Side-chain swaps in a nanobody against a Bradyrhizobium DUF4189 protein

Target, a DUF4189 domain-containing protein from Bradyrhizobium sp.: MKRIFAIAVLALFGSNGAFAKEITVKSWCPMTKASGIGKGATLEVARELAIKKCLANGGLSSCCPKFTRQI

Starting binder, a 122-residue nanobody: EVQLQASGGGLVQAGGSLRLSCAASGSSVDNLIVAWYRQSPGKERELVAKSLREMSIYADSVKGRFTISNDAAKNTVDLQMNSLKPEDTAVYYCNAIEVDDYGDYNEDDSVWGQGTQVTVSS

Backbone model:
Amino acid sequence: MKRIFAIAVLALFGSNGAFAKEITVKSWCPMTKASGIGKGATLEVARELAIKKCLANGGLSSCCPKFTRQI
Amino acid sequence: EVQLQASGGGLVQAGGSLRLSCAASGSSVDNLIVAWYRQSPGKERELVAKSLREMSIYADSVKGRFTISNDAAKNTVDLQMNSLKPEDTAVYYCNAIEVDDYGDYNEDDSVWGQGTQVTVSS
């Protein structure tokens, strides 16, 4: 009984901390009004994804990396 | 609170140059998205150029001929127009909106300057 419960608890929290600590970043280009949302286990991963989506939505490379924030 | 005053329009021959100036008060131009628009008779208003600090974008029709620049000392945003063509004839307007450190703004808070006529004779 305790082993199954402990494994289930560890599987929920220990093996995939991203579900408990997912970081969300917004990247925004005020020049074109494009934005992107990135999610990841670390700030760097979330920021990179947010910038990529901002660029894909019509943001500028001079713009999207400069206006990022964790949300 | 932010106010804009555009100047520098006039009559010029094709191939000539003009410099428009958009003077801002109530905020530093480094905190403003400033855009130049133009409207020709019978046409919709169109974006010509836009700036935020060192960032700029241009309409395809003016790339390589027009340059937008900020002058923090004079608190102006200038549009240098070179190699002018008759199709550049229009009323030119500057528009500004204040942005925060995150680049966020409310479009309802934008401000327009008075129009300045540019006429390019052939």
């Amino acid at each position: 009984m305790k082993r199954i419960f402990a494994i289930a608890v560890l599987a929920l929290f220990g093996s995939n901390g991203a579900f408990a600590k997912e970081i969300t970043v917004k990247s925004w280009c005020p020049m074109t009004k494009a934005s992107g949302i990135g999610k990841g286990a670390t700030l760097e991963v979330a920021r990179e994804l947010a910038i990529k989506k901002c660029l894909a939505n019509g943001g500028l490379s001079s713009c999207c990396p400069k206006f990022t924030r964790q949300i | 609170e932010v106010q804009l005053q555009a100047s520098g329009g006039g009559l010029v021959q094709a191939g000539g140059s003009l410099r428009l100036s958009c003077a801002a008060s109530g905020s530093s131009v480094d905190n403003l998205i400033v855009a130049w628009y133009r409207q020709s008779p019978g046409k919709e208003r169109e974006l010509v150029a836009k700036s935020l600090r060192e960032m700029s974008i241009y309409a395809d029709s003016v790339k390589g001929r027009f340059t937008i620049s900020n002058d923090a000392a004079k608190n102006t945003v200038d549009l240098q127009m070179n190699s002018l063509k008759p199709e550049d004839t229009a009323v030119y307007y500057c528009n500004a909106i204040e942005v925060d450190d995150y680049g966020d703004y409310n479009e309802d808070d934008s401000v327009w300057g008075q129009g300045t006529q540019v006429t390019v004779s052939s």

The target site combines nonpolar side chains (Trp28, Pro30, Met31, Leu60, Phe67) with positively charged ones (Lys33, Lys66, Arg69). In the starting nanobody, Ile33 of CDR1 rests on target Pro30, while CDR2 covers target Met31 and Phe67. CDR3 lies against target Trp28 and Pro30 and forms salt bridges with target Lys33 and Arg69.

All structures and changes in binding are computed predictions, not measurements. Numbering is sequential along each chain and follows no antibody scheme. Residues belong to the nanobody unless assigned to the target. Each candidate is made from and compared with the current lead, initially the starting design.

1. The takeaway for Ser51Ala, Tyr102Lys and Gly103Val is that predicted binding deteriorates sharply. In the current lead, Ser51 grazes target Met31, Tyr102 rests on target Arg69, and the Gly103 backbone hydrogen-bonds to target Trp28. The candidate has no reliable pose, so its contacts are unknown. Lysine may repel the arginine, and branched valine may strain CDR3, but their effects cannot be separated.

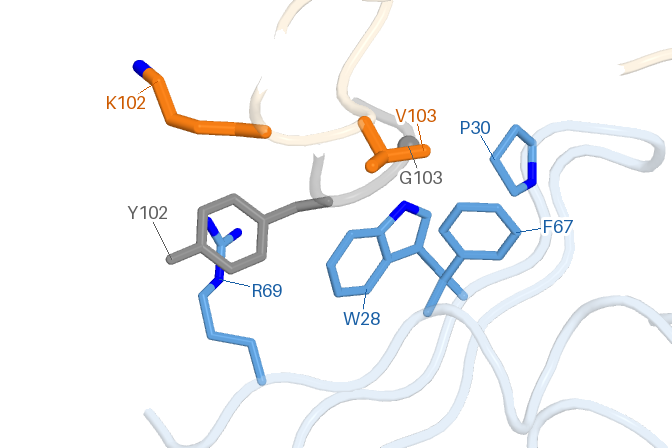
Gly103Val and Tyr102Lys near target Trp28, Pro30, Phe67 and Arg69, with old side chains in gray, new ones in orange and target residues in blue. Here and below, any dashes link polar atoms that lie close in one sampled model; the text counts only contacts that most of the models share.

2. The predicted outcome of Ser51Leu and Leu52Ser, both in CDR2, is a large loss of target engagement. Ser51 is marginal to the interface, whereas Leu52 sits against target Phe67. The model cannot place the candidate with confidence. A small, polar serine would plausibly cover that aromatic ring less well than leucine does.

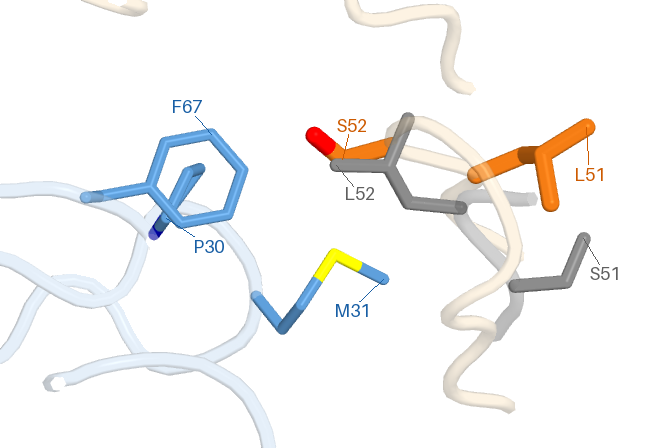
Leu52Ser and Ser51Leu with target Pro30, Met31 and Phe67.

3. Ser51Leu and Gly103Tyr amount to a predicted setback. Leu51 only brushes target Met31, while Tyr103 keeps the backbone hydrogen bond to target Trp28 and reaches target Phe67. Leu52 and Glu107 also gain packing, but Asp104 loses its salt bridge to target Arg69 and Tyr105 leaves target Trp28. The added bulk may shift CDR3 at a cost that the new contacts do not repay.

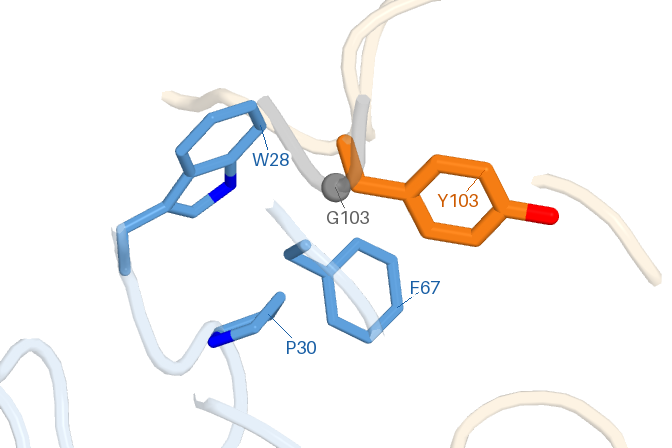
Gly103Tyr with target Trp28, Pro30 and Phe67.

4. With Ser56Thr and Tyr102Leu, predicted binding improves. In CDR2, Thr56 retains a light contact with target Met31 and adds one with target Leu60. In CDR3, the packing of Tyr102 on target Arg69 gives way to glancing leucine contacts with target Trp28, Phe67 and Arg69. These changes do not clearly explain the gain. Both swaps are carried forward in the current lead.

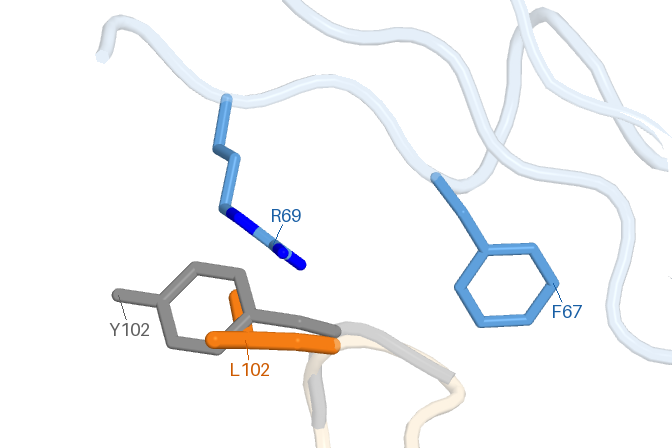
Tyr102Leu with target Phe67 and Arg69.

5. The modelled result of Thr56Leu and Tyr105Trp is a large loss of binding. Thr56 lies at the edge of the interface, but Tyr105 lies against target Trp28 and Pro30 and hydrogen-bonds to that proline's backbone. No dependable complex emerges. Tryptophan is larger and lacks the tyrosine hydroxyl, so it may fit poorly, although Leu56 could also contribute.

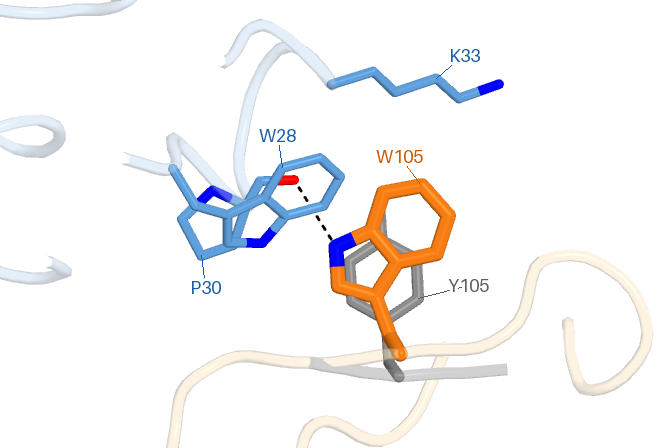
Tyr105Trp with target Trp28, Pro30 and Lys33.

6. In summary, Arg53Leu with Asp104Trp is a predicted setback. Position 53 loses its faint contact with target Phe67. Trp104 settles against target Lys26 and Trp28, replacing the Asp104 salt bridge to target Arg69. This suggests that pairing with the arginine is worth more than extra aromatic surface, though neither swap is tested alone.

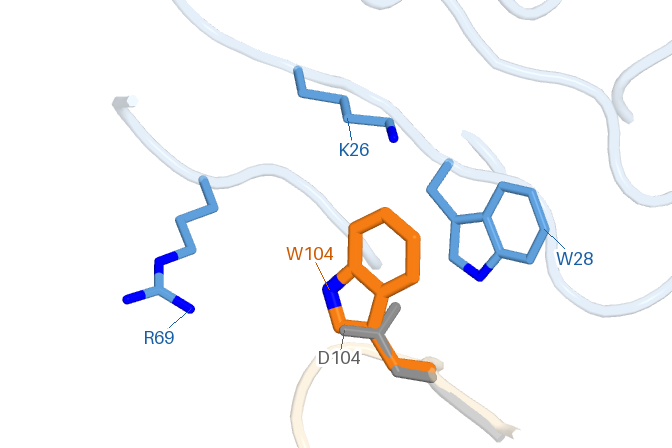
Asp104Trp with target Lys26, Trp28 and Arg69.

7. The takeaway for Ile33Arg, Tyr105Asp and Glu107Val is that computed binding falls steeply. The swaps remove the side chains that meet target Pro30 from CDR1 and CDR3, along with the acid that pairs with target Lys33. The candidate's placement is uncertain. Putting charged groups beside a nonpolar proline while removing a salt bridge is a likely burden.

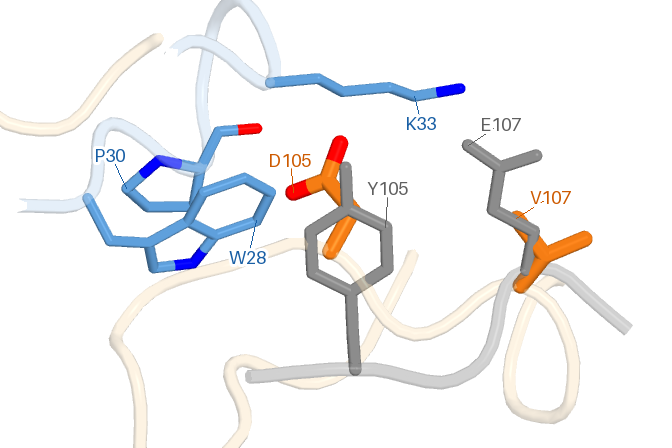
Tyr105Asp and Glu107Val laid onto the earlier design's pose, with target Trp28, Pro30 and Lys33.

8. For Ile33Trp, Ser51Tyr and Gly103Phe, the expected outcome is a large loss of engagement. The original residues sit by target Pro30, Met31 and Trp28, respectively, and each becomes a much larger aromatic one. The model finds no convincing arrangement for the candidate. Crowding, at the interface or within the nanobody, is a reasonable inference.

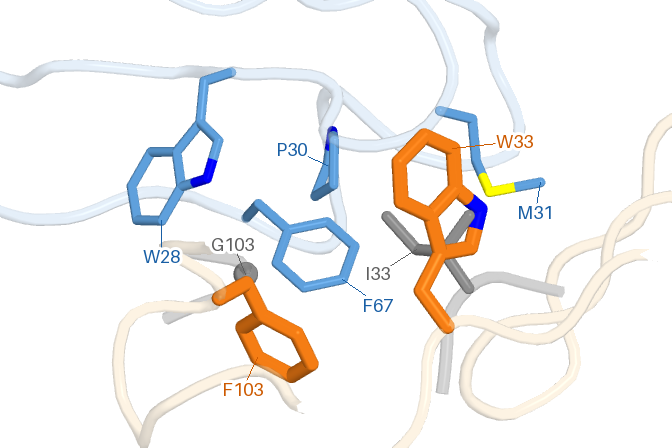
Gly103Phe and Ile33Trp with target Trp28, Pro30, Met31 and Phe67.

9. Ile33Met, Glu54Asp and Glu107Asp add up to a predicted improvement. Met33 keeps the contact with target Pro30 and extends to target Met31. The shorter Asp54 and Asp107 preserve the salt bridges to target Lys66 and Lys33, respectively. Elsewhere, Leu52 now meets target Pro30 and Tyr105 meets target Lys33. A flexible methionine and shorter acids may together allow a closer fit. All three swaps enter the current lead.

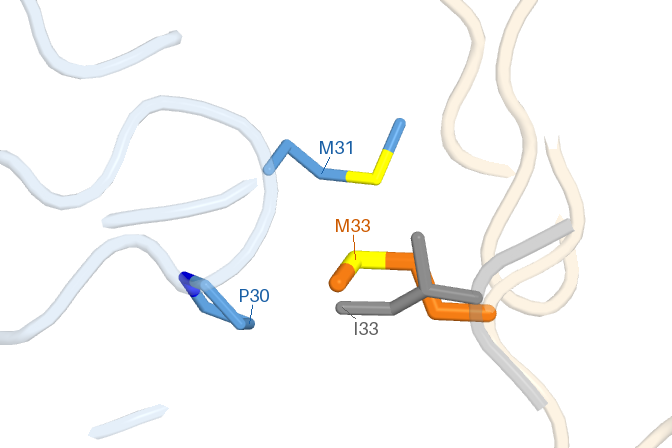
Ile33Met with target Pro30 and Met31.

10. With Ser51Thr and Tyr105Asp, modelled binding deteriorates. Thr51 skims target Met31 much as serine does. Asp105 forms a salt bridge with target Lys33, but gives up the tyrosine's packing against target Trp28, Pro30 and Lys33 and its hydrogen bond to the proline backbone. Another acid for a lysine already paired with Asp107 seems poor compensation.

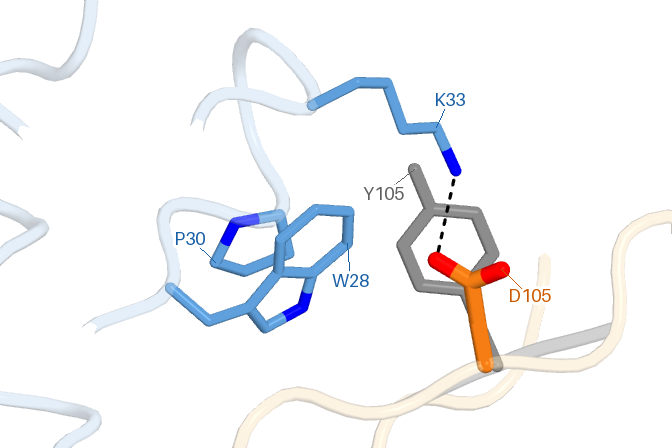
Tyr105Asp with target Trp28, Pro30 and Lys33.

11. The predicted outcome of Met33Val and Leu102Asp is a loss of engagement. Where Met33 covers target Pro30 and Met31, the shorter valine scarcely reaches the proline. Asp102 has the same light contacts as leucine, with no salt bridge to nearby target Arg69. Reduced packing at position 33 is the more visible explanation, but the added charge may also carry a cost.

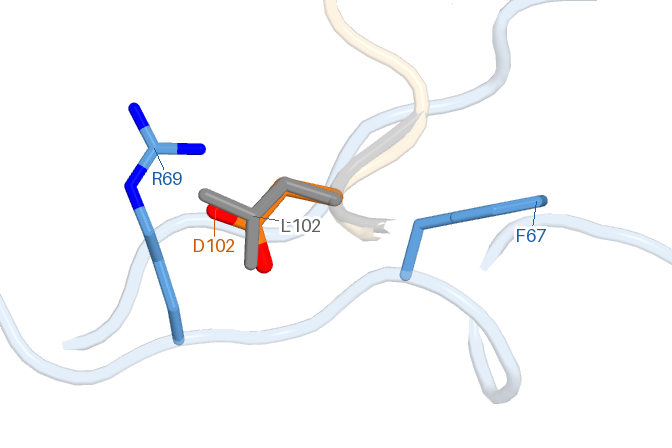
Leu102Asp with target Phe67 and Arg69.

12. Taken together, Met55Trp, Gly103His and Asp107Glu are a major predicted setback. In the current lead, Met55 of CDR2 fits among target Met31, Ser62, Cys63 and Phe67. The candidate yields no trustworthy pose. Glutamate at 107 pairs with target Lys33 in earlier leads, so suspicion falls more on the rigid tryptophan and the replacement of glycine beside target Trp28.

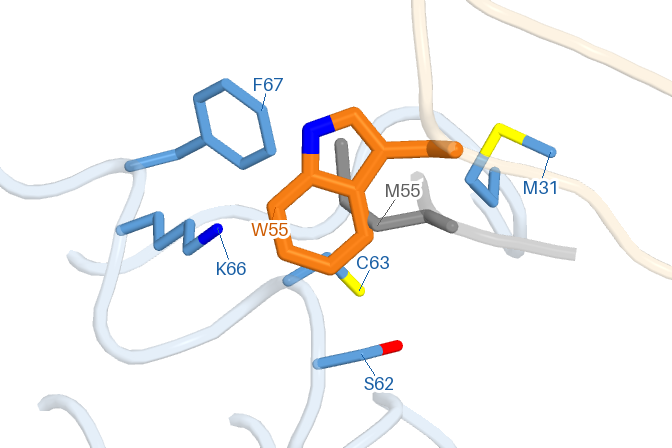
Met55Trp with target Met31, Ser62, Cys63, Lys66 and Phe67.

13. The takeaway for Leu52Glu, Asp54Asn and Asp104Glu is that predicted binding weakens greatly. The new contacts cannot be assigned reliably. Glu52 would bring a charge to target Pro30 and Phe67, where leucine offers a nonpolar surface, and neutral Asn54 cannot keep the salt bridge to target Lys66. Glu104 retains the charge suited to target Arg69 but alters its reach.

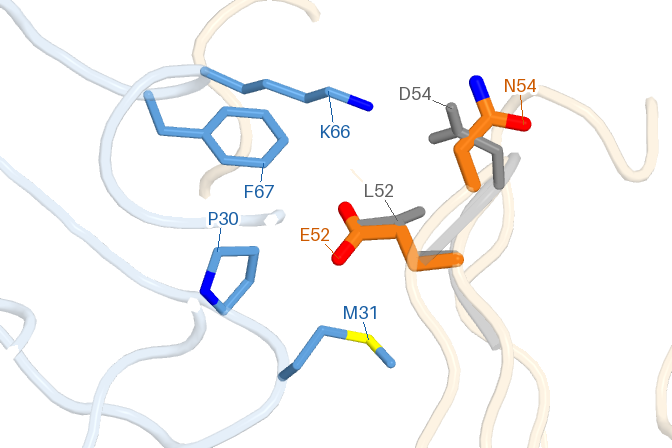
Leu52Glu and Asp54Asn laid onto the earlier design's pose, with target Pro30, Met31, Lys66 and Phe67.

14. The computed outcome of Ile57Leu and Ile97Val is an improvement in engagement. In CDR2, Leu57 stays against target Leu60 but no longer covers target Met31. Position 97 in CDR3 has no persistent target contact before or after. Packing of Met55 on target Met31 and of Tyr105 on target Trp28 also drops out, so the contacts do not account for the gain. The current lead takes on both swaps.

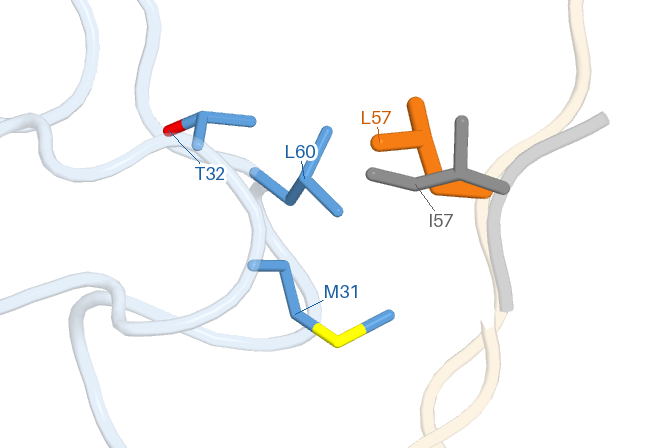
Ile57Leu with target Met31, Thr32 and Leu60.

15. Met33Thr, Lys50Glu and Tyr105Arg amount to a severe setback in predicted binding. The replaced residues all engage the target loop at Pro30 and Met31, with Lys50 and Tyr105 hydrogen-bonding to its backbone. The candidate has no well-defined docking position. Glutamate cannot donate a hydrogen bond as lysine does, and the other swaps probably disturb packing on the same loop.

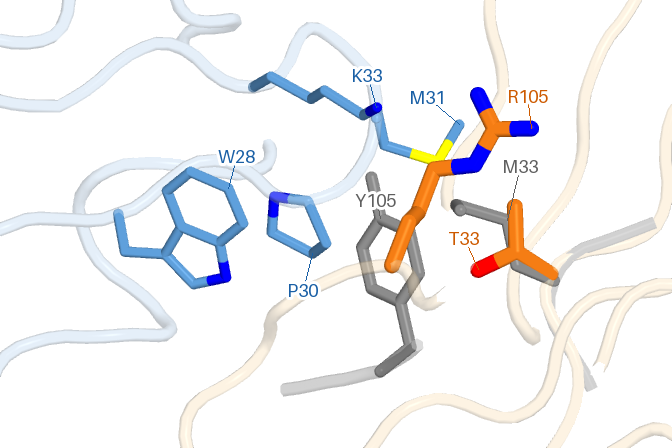
Tyr105Arg and Met33Thr laid onto the earlier design's pose, with target Trp28, Pro30, Met31 and Lys33.

16. With Lys50Tyr and Ser51Trp, expected binding deteriorates sharply. Lys50 lies along target Met31 and hydrogen-bonds to its backbone, a role suited to a slender chain with a polar tip. The model gives no credible pose for the candidate. Adjacent aromatic residues may disrupt this arrangement or distort the start of CDR2.

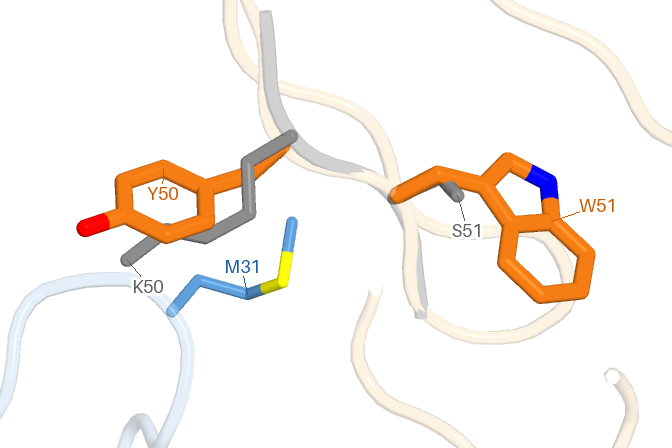
Lys50Tyr and Ser51Trp laid onto the earlier design's pose, with target Met31.

17. The predicted result of Met33Thr, Leu52Trp and Thr56Lys is a large loss of engagement. Thr33 loses hold of target Pro30 and Met31, Trp52 meets the same target residues as leucine, and Lys56 grazes only target Met31. Met55 regains contact with that methionine, but the Asp104 salt bridge to target Arg69 disappears. Since Asp104 is unchanged, the swaps may alter how the nanobody sits.

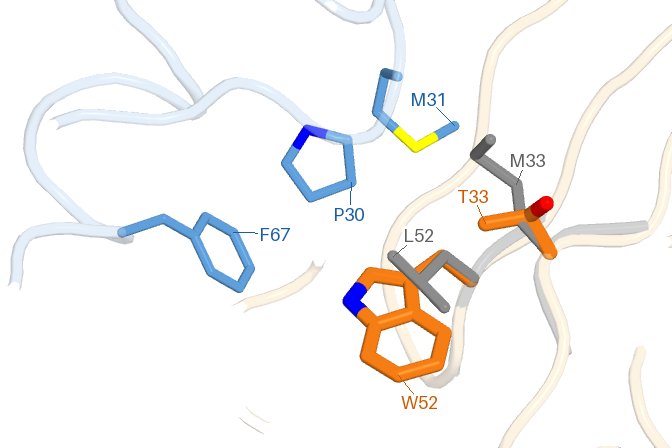
Leu52Trp and Met33Thr with target Pro30, Met31 and Phe67, the old binder laid onto the new pose.

18. In summary, Arg53His, Leu57Phe and Asp107Ser are a major predicted setback. His53 loses the slight contact with target Phe67, and Phe57 rests on target Leu60 as leucine does. Ser107 only brushes target Lys33, where aspartate forms a salt bridge. That lost charge pair is the clearest suspect, though the other swaps may share responsibility.

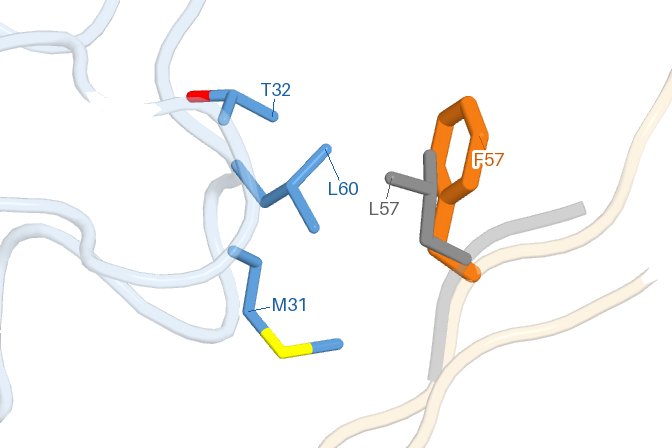
Leu57Phe with target Met31, Thr32 and Leu60.

19. The takeaway for Lys50Pro and Asp54Asn is that modelled binding drops steeply. No reliable complex is obtained. Proline cannot reproduce the lysine's hydrogen bond to the backbone of target Met31 and may deform the local strand, while asparagine removes the charge that pairs with target Lys66.

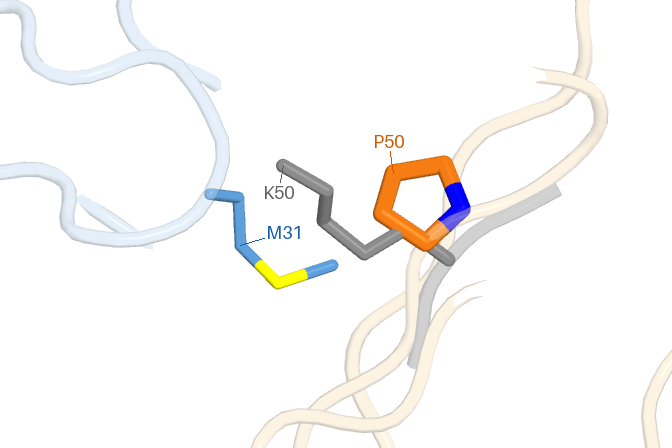
Lys50Pro laid onto the earlier design's pose, with target Met31.

The best design overall is candidate 14, which carries Ile33Met, Glu54Asp, Ser56Thr, Ile57Leu, Ile97Val, Tyr102Leu and Glu107Asp. Its predicted binding is far better than that of the starting nanobody, and its interface is modelled with moderate confidence.

Final sequence: EVQLQASGGGLVQAGGSLRLSCAASGSSVDNLMVAWYRQSPGKERELVAKSLRDMTLYADSVKGRFTISNDAAKNTVDLQMNSLKPEDTAVYYCNAVEVDDLGDYNDDDSVWGQGTQVTVSS

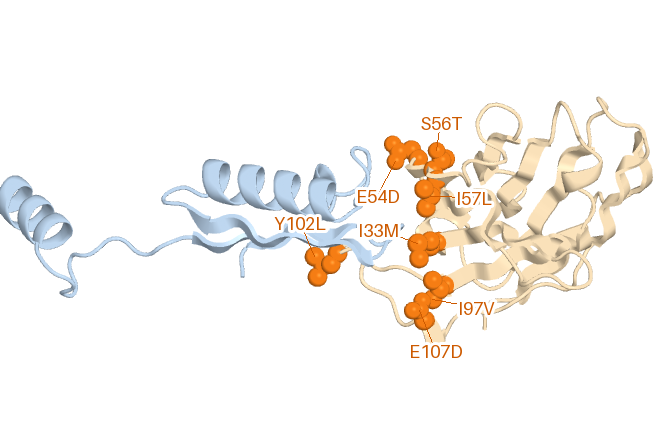
The whole final complex, with the target in pale blue, the nanobody in pale orange and side chains that differ from the start as orange spheres.

Against this target, the predictions favor medium-sized nonpolar side chains over the hydrophobic surface. Met33 covers target Pro30 and Met31, Leu52 spans target Pro30 and Phe67, and Met55 lies among target Ser62, Cys63, Lys66 and Phe67. Leu57 meets target Leu60, and Leu102 rests on target Arg69. Because every candidate combines swaps, the preference at any one position is an inference.

The predictions also favor acids facing the target's positive charges: Asp54 for target Lys66, Asp104 for target Arg69 and Asp107 for target Lys33. They support keeping the hydrogen-bonding residues as well, namely Lys50 and Tyr105 at the backbone of target Met31 and Pro30, and Gly103 beside target Trp28.

The changes to avoid, on these predictions, are neutralizing those acids, replacing Lys50, Gly103 or Tyr105, and putting short, charged or bulky aromatic side chains at positions 33 and 52. Ser51 is also best left alone, since every candidate that alters it fares worse. A new contact does not reliably make up for a lost salt bridge or hydrogen bond, and the predicted gains come from mostly conservative swaps that leave those polar interactions in place.